# Mutations in a nanobody designed against Pal

The target was the peptidoglycan-associated lipoprotein Pal from Acidithiobacillus.

Target sequence: MPQNLRVHFAFNSGAMDAQAQQIATQNAQFMVAHPHVQVRLEGNTDDRGTQEYNLALGEQRAETVKQFLQSQGVSAARISTVSFGKDNPLCTTNDSACWARNRRVDFVYSGGYNG

Starting nanobody, numbered sequentially along the chain: QVQLQESGGGLVQAGGSLRLSCAASGRTSSILISGWFRKAPGKEREFVAAIVMATGRTYYADSVKGRFAFSRDNAKNTVYLQMNSLKPEDTAVYYCVALAAPDPDSGDTEDTLYWGQGTQVTVSS

The two are predicted to dock like this:
Amino acid sequence: MPQNLRVHFAFNSGAMDAQAQQIATQNAQFMVAHPHVQVRLEGNTDDRGTQEYNLALGEQRAETVKQFLQSQGVSAARISTVSFGKDNPLCTTNDSACWARNRRVDFVYSGGYNG
Amino acid sequence: QVQLQESGGGLVQAGGSLRLSCAASGRTSSILISGWFRKAPGKEREFVAAIVMATGRTYYADSVKGRFAFSRDNAKNTVYLQMNSLKPEDTAVYYCVALAAPDPDSGDTEDTLYWGQGTQVTVSS
């Protein structure tokens, strides 16, 4: 299982930077090597704006990561997405460091290595 | 570099229907999320509806679920909001919005949220 199960996003962004792509590549390599593993990609936002808009942004983030995993050879059938919008925060302080931590997609694995 | 132009607003009786249109131009292939917000007098701007362009999945504010329907015509770069069973509390200026990815050649690293000028919807009792 990869050491890093989380990618981060800039403010109001669904695009993956180079660090996020490196992390996603490592996770894709793990999934290719372990064909029975399933992943759920959990999209998250900071707490600015409405939850409904943030649900859409979280979904876009998760979908961006899914499309990247598929480009690396992972079957769509092994990848599910969910968006939590702003309702699954890692922290709740009103500052840029906390907002940056919350702008993320988490990789949650099951099958083969879930245990 | 996305421009948004709303149309279709107007005056309608309670229980009636309107369809709003939002035509996008410019870097339309960069649009990740299209949506609608509204601003009523004396209230803060509120989210109405959004569509994630990659999946087609739609999200609605609880106040409009079952009455409003989001749709799109990708060939025309246009999204629509069908508003049925309209109520006086739906009276507002409706804004089309688009979240667009940065131009890879520009050096920008953040998505940009673009807004239209707004279209007035007035629902009389």

All structures and binding effects described here were computed, and none was measured.

## Round 1: D111F

D111F made the nanobody less likely to bind, by the model. In CDR3, D111 had rested against Pal S13 and hydrogen-bonded to the backbone of Pal G14. The variant could not be placed reliably, but a bulky ring unable to form that bond may have suited this loop poorly. The mutation was dropped.

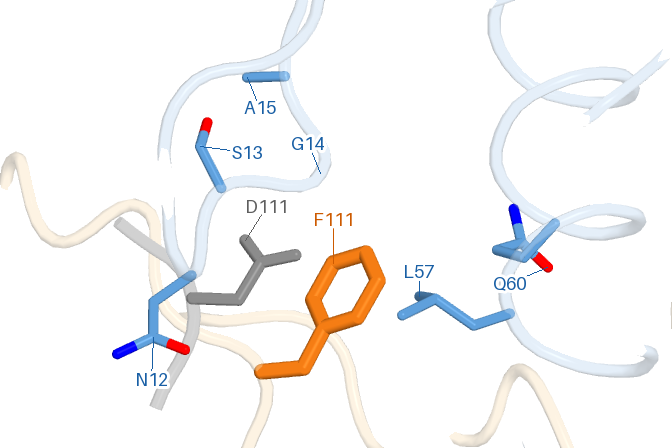
D111F near Pal N12, S13, G14 and A15, with the old side chain gray, the new one orange and target residues blue. The close-ups each come from a single predicted structure, whose polar contacts are dashed; the text goes by what most predictions agree on, which may be fewer bonds.

## Round 2: D111T

With D111T, the predicted likelihood of binding was about unchanged. Threonine kept the contact with Pal S13 and hydrogen-bonded to the backbone of Pal N12 instead of G14. A small polar side chain apparently sufficed without the charge. The starting design was retained.

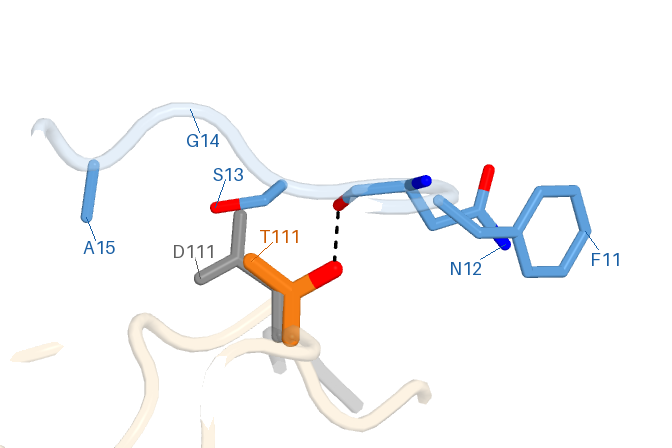
D111T beside Pal residues F11 to A15.

## Round 3: V52I

The model rated V52I less likely to bind, and it was discarded. V52, in CDR2, had sat against A56, E59 and Q60 on a Pal helix. No dependable pose emerged with isoleucine, whose extra carbon may have crowded a snug site.

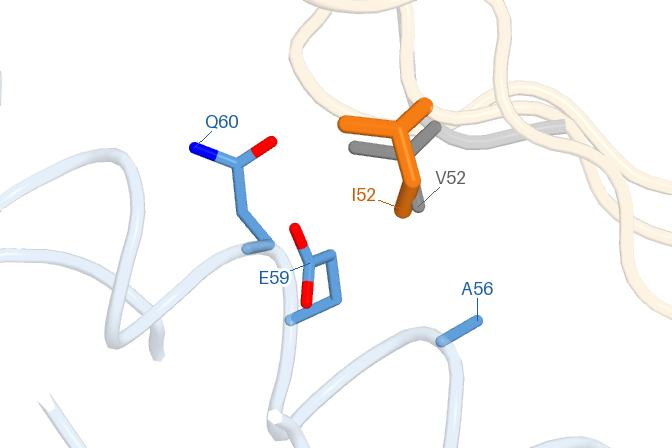
V52I next to Pal A56, E59 and Q60.

## Round 4: L32M + D111L

L32M + D111L lowered the predicted chance of binding and was not kept. L32, in CDR1, had touched Pal Q60, while D111 had bonded to the Pal G14 backbone, which a leucine side chain cannot do. The variant's placement was uncertain, and this round could not separate the two mutations.

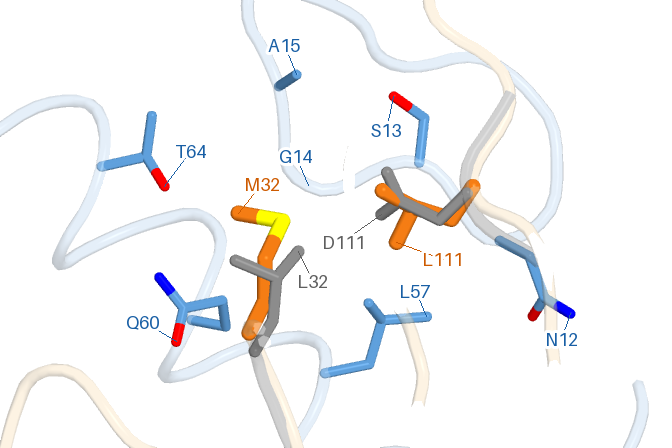
L32M + D111L with Pal N12 to A15, L57, Q60 and T64.

## Round 5: Y59H + E110H

Y59H + E110H was less likely to bind, by the model. The nanobody's Y59, in CDR2, had lain against Pal L55 and A56 and hydrogen-bonded to Pal E59, whereas E110, in CDR3, had only grazed Pal A10 and F11. The shorter histidine at position 59 may have fallen short of its partners, but there was no reliable pose and either mutation could have contributed. Both were dropped.

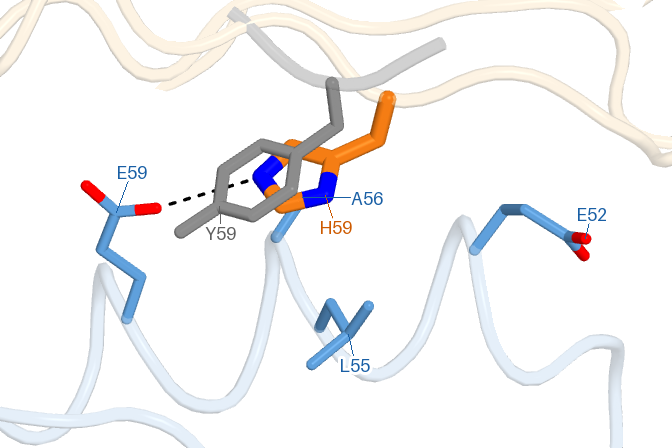
Y59H near Pal E52, L55, A56 and E59.

## Round 6: R57F

R57F reduced the modelled likelihood of binding and was rejected. In CDR2, R57 had leaned on Pal E59 and formed a salt bridge with it. The variant had no settled pose, but phenylalanine cannot pair with a carboxylate in this way, so the lost charge was a plausible cause.

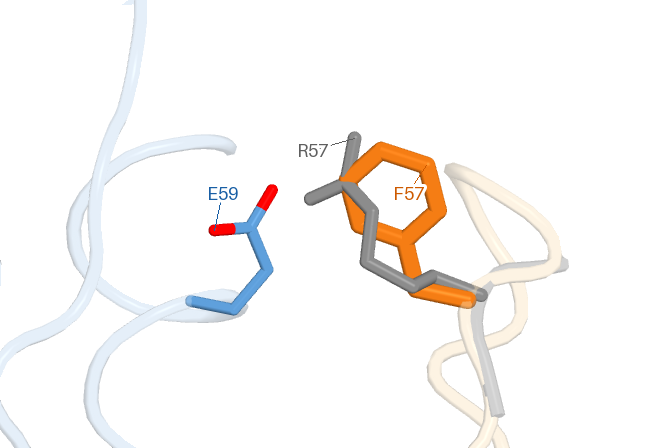
R57F beside Pal E59.

## Round 7: D111L

D111L alone was predicted to be less likely to bind and was set aside. Like phenylalanine, leucine removed the group that had bonded to the Pal G14 backbone and left the pose unresolved. Since threonine had been tolerated, the site seemed to prefer small polar residues. This mutation could also have explained round 4 without any harm from L32M.

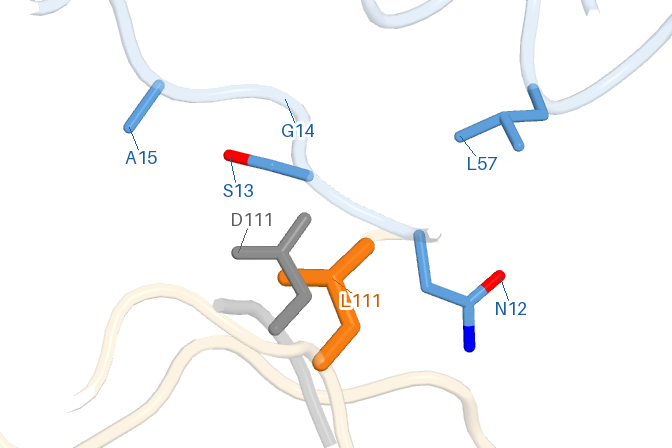
D111L with Pal N12 to A15 and L57.

## Round 8: Y59L + L99K

For Y59L + L99K, the computed chance of binding fell. Leucine lacked the hydroxyl with which the nanobody's Y59 had bonded to Pal E59. Lysine put a charge in CDR3 where L99 had brushed Pal N12, Y53 and L57. With two mutations and no trustworthy pose, the cause stayed open, and neither was kept.

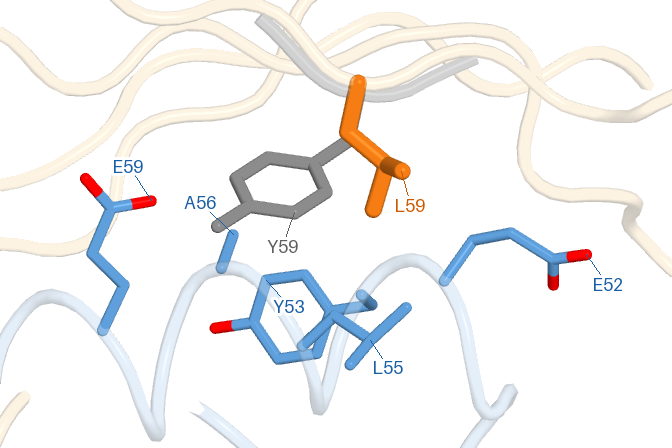
Y59L near Pal E52, Y53, L55, A56 and E59, with the variant laid onto the earlier design's pose.

## Round 9: Y59R

Y59R left the nanobody less likely to bind, by the model, and was discarded. Arginine could in principle pair with Pal E59, yet no convincing pose was found. Together with the histidine and leucine variants, this suggested that tyrosine supplied both a broad ring against Pal L55 and A56 and a well-placed hydroxyl.

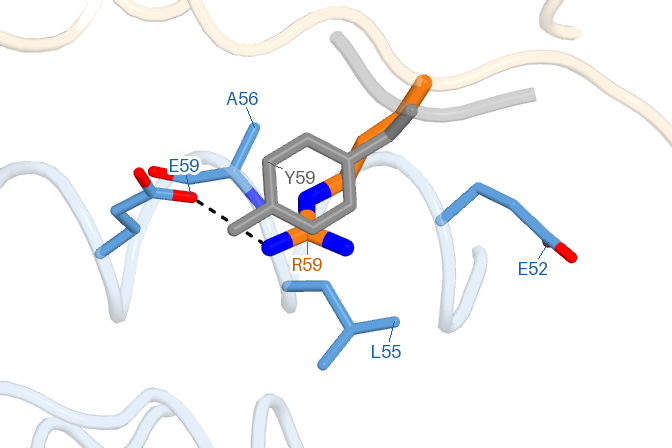
Y59R with Pal E52, L55, A56 and E59.

## Round 10: E110S + D111T

The model judged E110S + D111T less likely to bind, so the starting design remained the best design so far. D111T alone had been neutral, which pointed to E110S or to the combination. E110 had only skimmed Pal A10 and F11, and the variant's pose was uncertain, so the contacts gave no explanation.

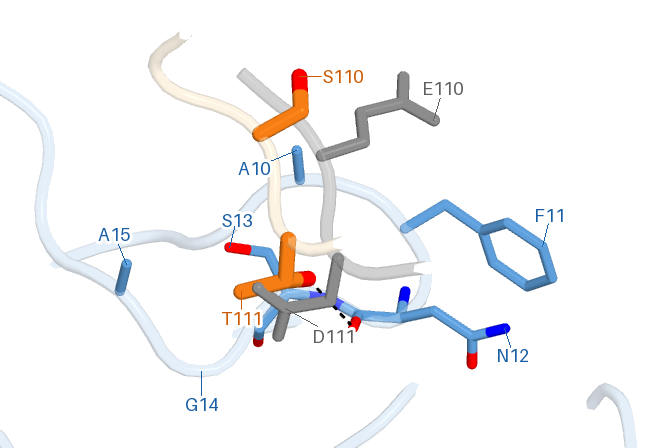
E110S + D111T beside Pal residues A10 to A15.

## Round 11: A101Q + L113D

A101Q + L113D was more likely to bind, by the model, and became the best design so far. Neither alanine nor glutamine at position 101 held a steady contact with Pal. L113 had lightly touched Pal N12 and Y53, and D113 grazed only N12. These marginal CDR3 contacts did not account for the gain, and neither mutation could be credited alone.

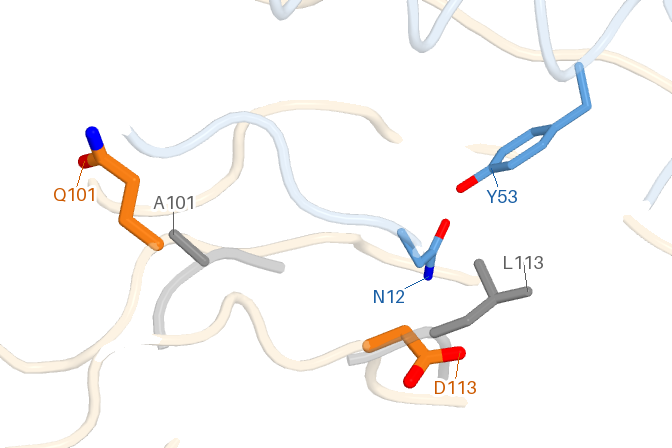
A101Q + L113D with Pal N12 and Y53.

## Round 12: R57Y + D113P

R57Y + D113P was far less likely to bind in the prediction and was dropped. Tyrosine removed the salt bridge to Pal E59, as phenylalanine had. Proline replaced a residue that had just reached Pal N12 and may have constrained the CDR3 backbone. No reliable pose resulted, and the share of each mutation was unknown.

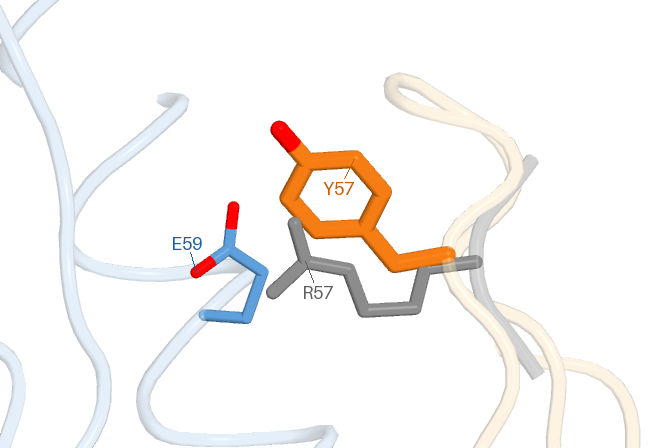
R57Y beside Pal E59.

## Round 13: L99E + D111T

L99E + D111T was about as likely to bind as the best design so far, by the model, and was not adopted. Where L99 had made only glancing contacts, E99 lay against Pal S13 and hydrogen-bonded to the backbone of Pal S13 and G14. T111 kept the contact and hydrogen bond that D111 now made with Pal S13, traded the G14 backbone bond for one to N12, and touched A15. The added bonds brought no net gain, perhaps because polar groups must shed water to form them.

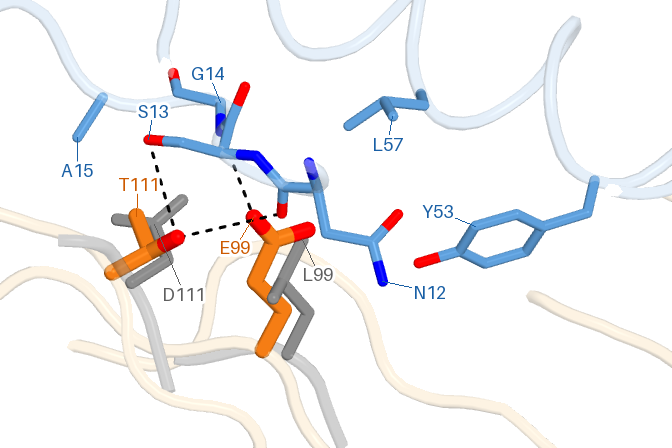
L99E + D111T with Pal N12 to A15, Y53 and L57.

## Round 14: I33L

I33L raised the predicted likelihood of binding and was carried forward. In CDR1, I33 had pressed against Pal A56, L57 and Q60, and leucine kept only A56 and Q60. Leucine branches farther from the backbone and may have fitted the helix more comfortably, although the contacts alone did not show why it was favored.

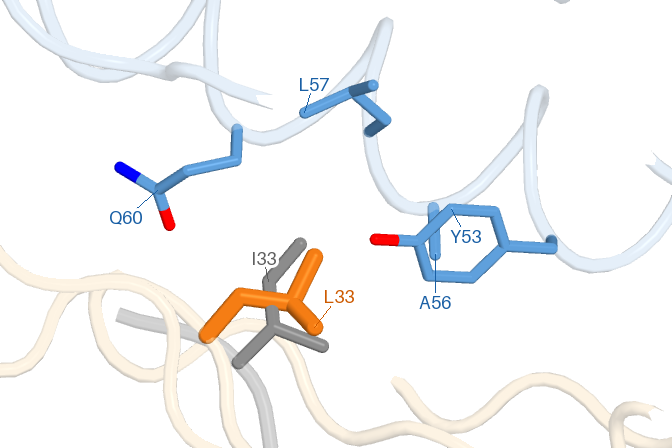
I33L against Pal Y53, A56, L57 and Q60.

## Round 15: E110S + D111T

On the current background, E110S + D111T was more likely to bind, by the model, and was kept. Neither position now held a steady contact with Pal, before or after mutation, so the contacts did not explain the gain. The same pair had been unfavorable in round 10. The intervening A101Q, L113D and I33L may have changed how CDR3 sat, and with it what these positions could accept.

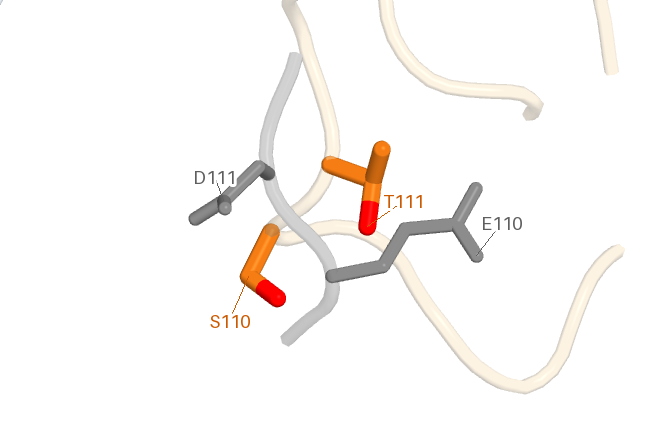
E110S + D111T, with no Pal residue close enough to be drawn.

## Round 16: P102Y

P102Y sharply lowered the modelled chance of binding and was rejected. P102, in CDR3, had rested on Pal A15, whereas tyrosine found no lasting partner, and the nanobody's L33 lost its contact with Pal Q60. New hydrogen bonds from the T109 backbone to Pal S13 and from T111 to the Pal N12 backbone did not compensate, nor did T111 touching Pal S13. Proline's rigid ring may have held the loop in a useful shape.

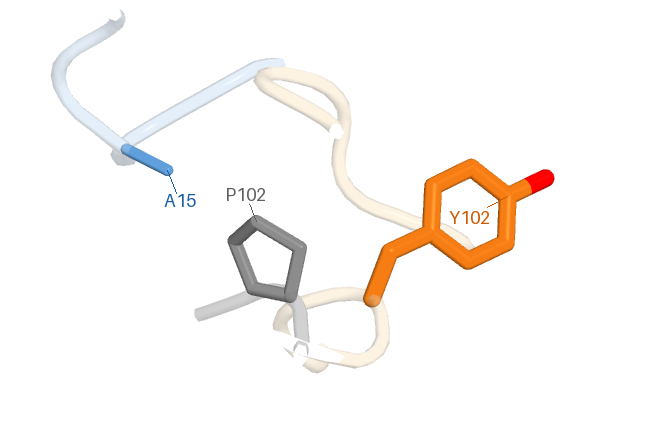
P102Y near Pal A15.

## Round 17: L32G

With L32G, the nanobody was more likely to bind, by the model, and the mutation was retained. Leucine had leaned on Pal Q60, which glycine scarcely reached, and the nanobody's V52 also lost contact with that residue. Meanwhile, Q101 in CDR3 gained a hydrogen bond to the Pal G14 backbone and a contact with Pal A15. Removing the side chain may have let the nanobody settle toward this target loop.

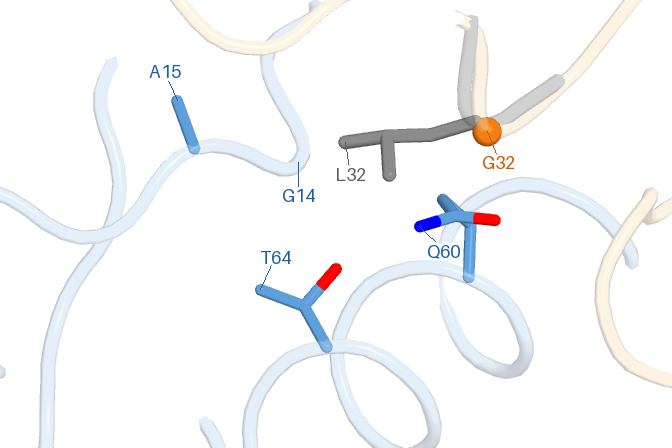
L32G with Pal G14, A15, Q60 and T64.

## Final design

The best design overall carried L32G + I33L + A101Q + E110S + D111T + L113D. It was far more likely to bind than the starting nanobody, by the model, and its interface was predicted with confidence.

Final sequence: QVQLQESGGGLVQAGGSLRLSCAASGRTSSIGLSGWFRKAPGKEREFVAAIVMATGRTYYADSVKGRFAFSRDNAKNTVYLQMNSLKPEDTAVYYCVALAQPDPDSGDTSTTDYWGQGTQVTVSS

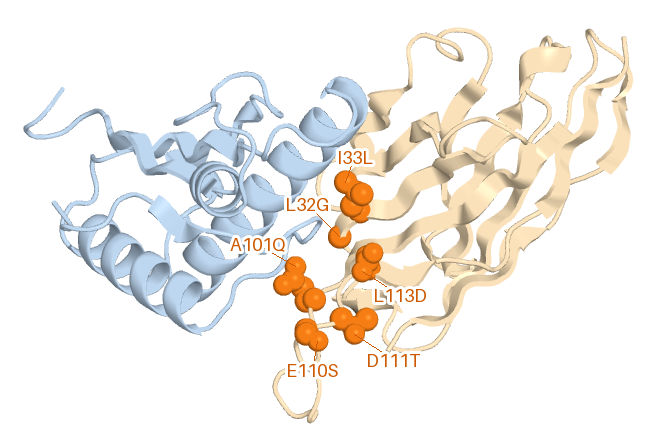
The final complex, with Pal pale blue, the nanobody pale orange and side chains that differ from the start shown as orange spheres.

## What the predictions favor against Pal

The predictions favored a binder that combined nonpolar packing on the Pal helix with polar partners for Pal E59. That glutamate formed a salt bridge with the nanobody's R57 and hydrogen bonds with its T55 and Y59, and every variant replacing R57 or Y59 fared worse. Around Pal A56, aliphatic side chains of the right shape were preferred, with leucine at binder position 33 and valine at 52, while glycine was favored at 32. Framework residues F37 and F47 covered Pal Y53, and the nanobody's A54 and T55 met Pal E63, although none of these was varied. The like-charge approach of binder D62 to Pal E52 also went untested.

The Pal loop from N12 to A15 was met mainly by polar CDR3 residues. In the final model, the nanobody's Q101 bonded to the Pal G14 backbone, T112 bonded to Pal S13, and L99 rested on Pal N12. The predictions argued against removing the positive charge at binder position 57, enlarging V52, swapping P102 for tyrosine, or placing large hydrophobic residues at 111 while it faced this loop. Extra hydrogen bonds did not by themselves improve predicted binding, and the effect of CDR3 mutations could depend on the rest of the design.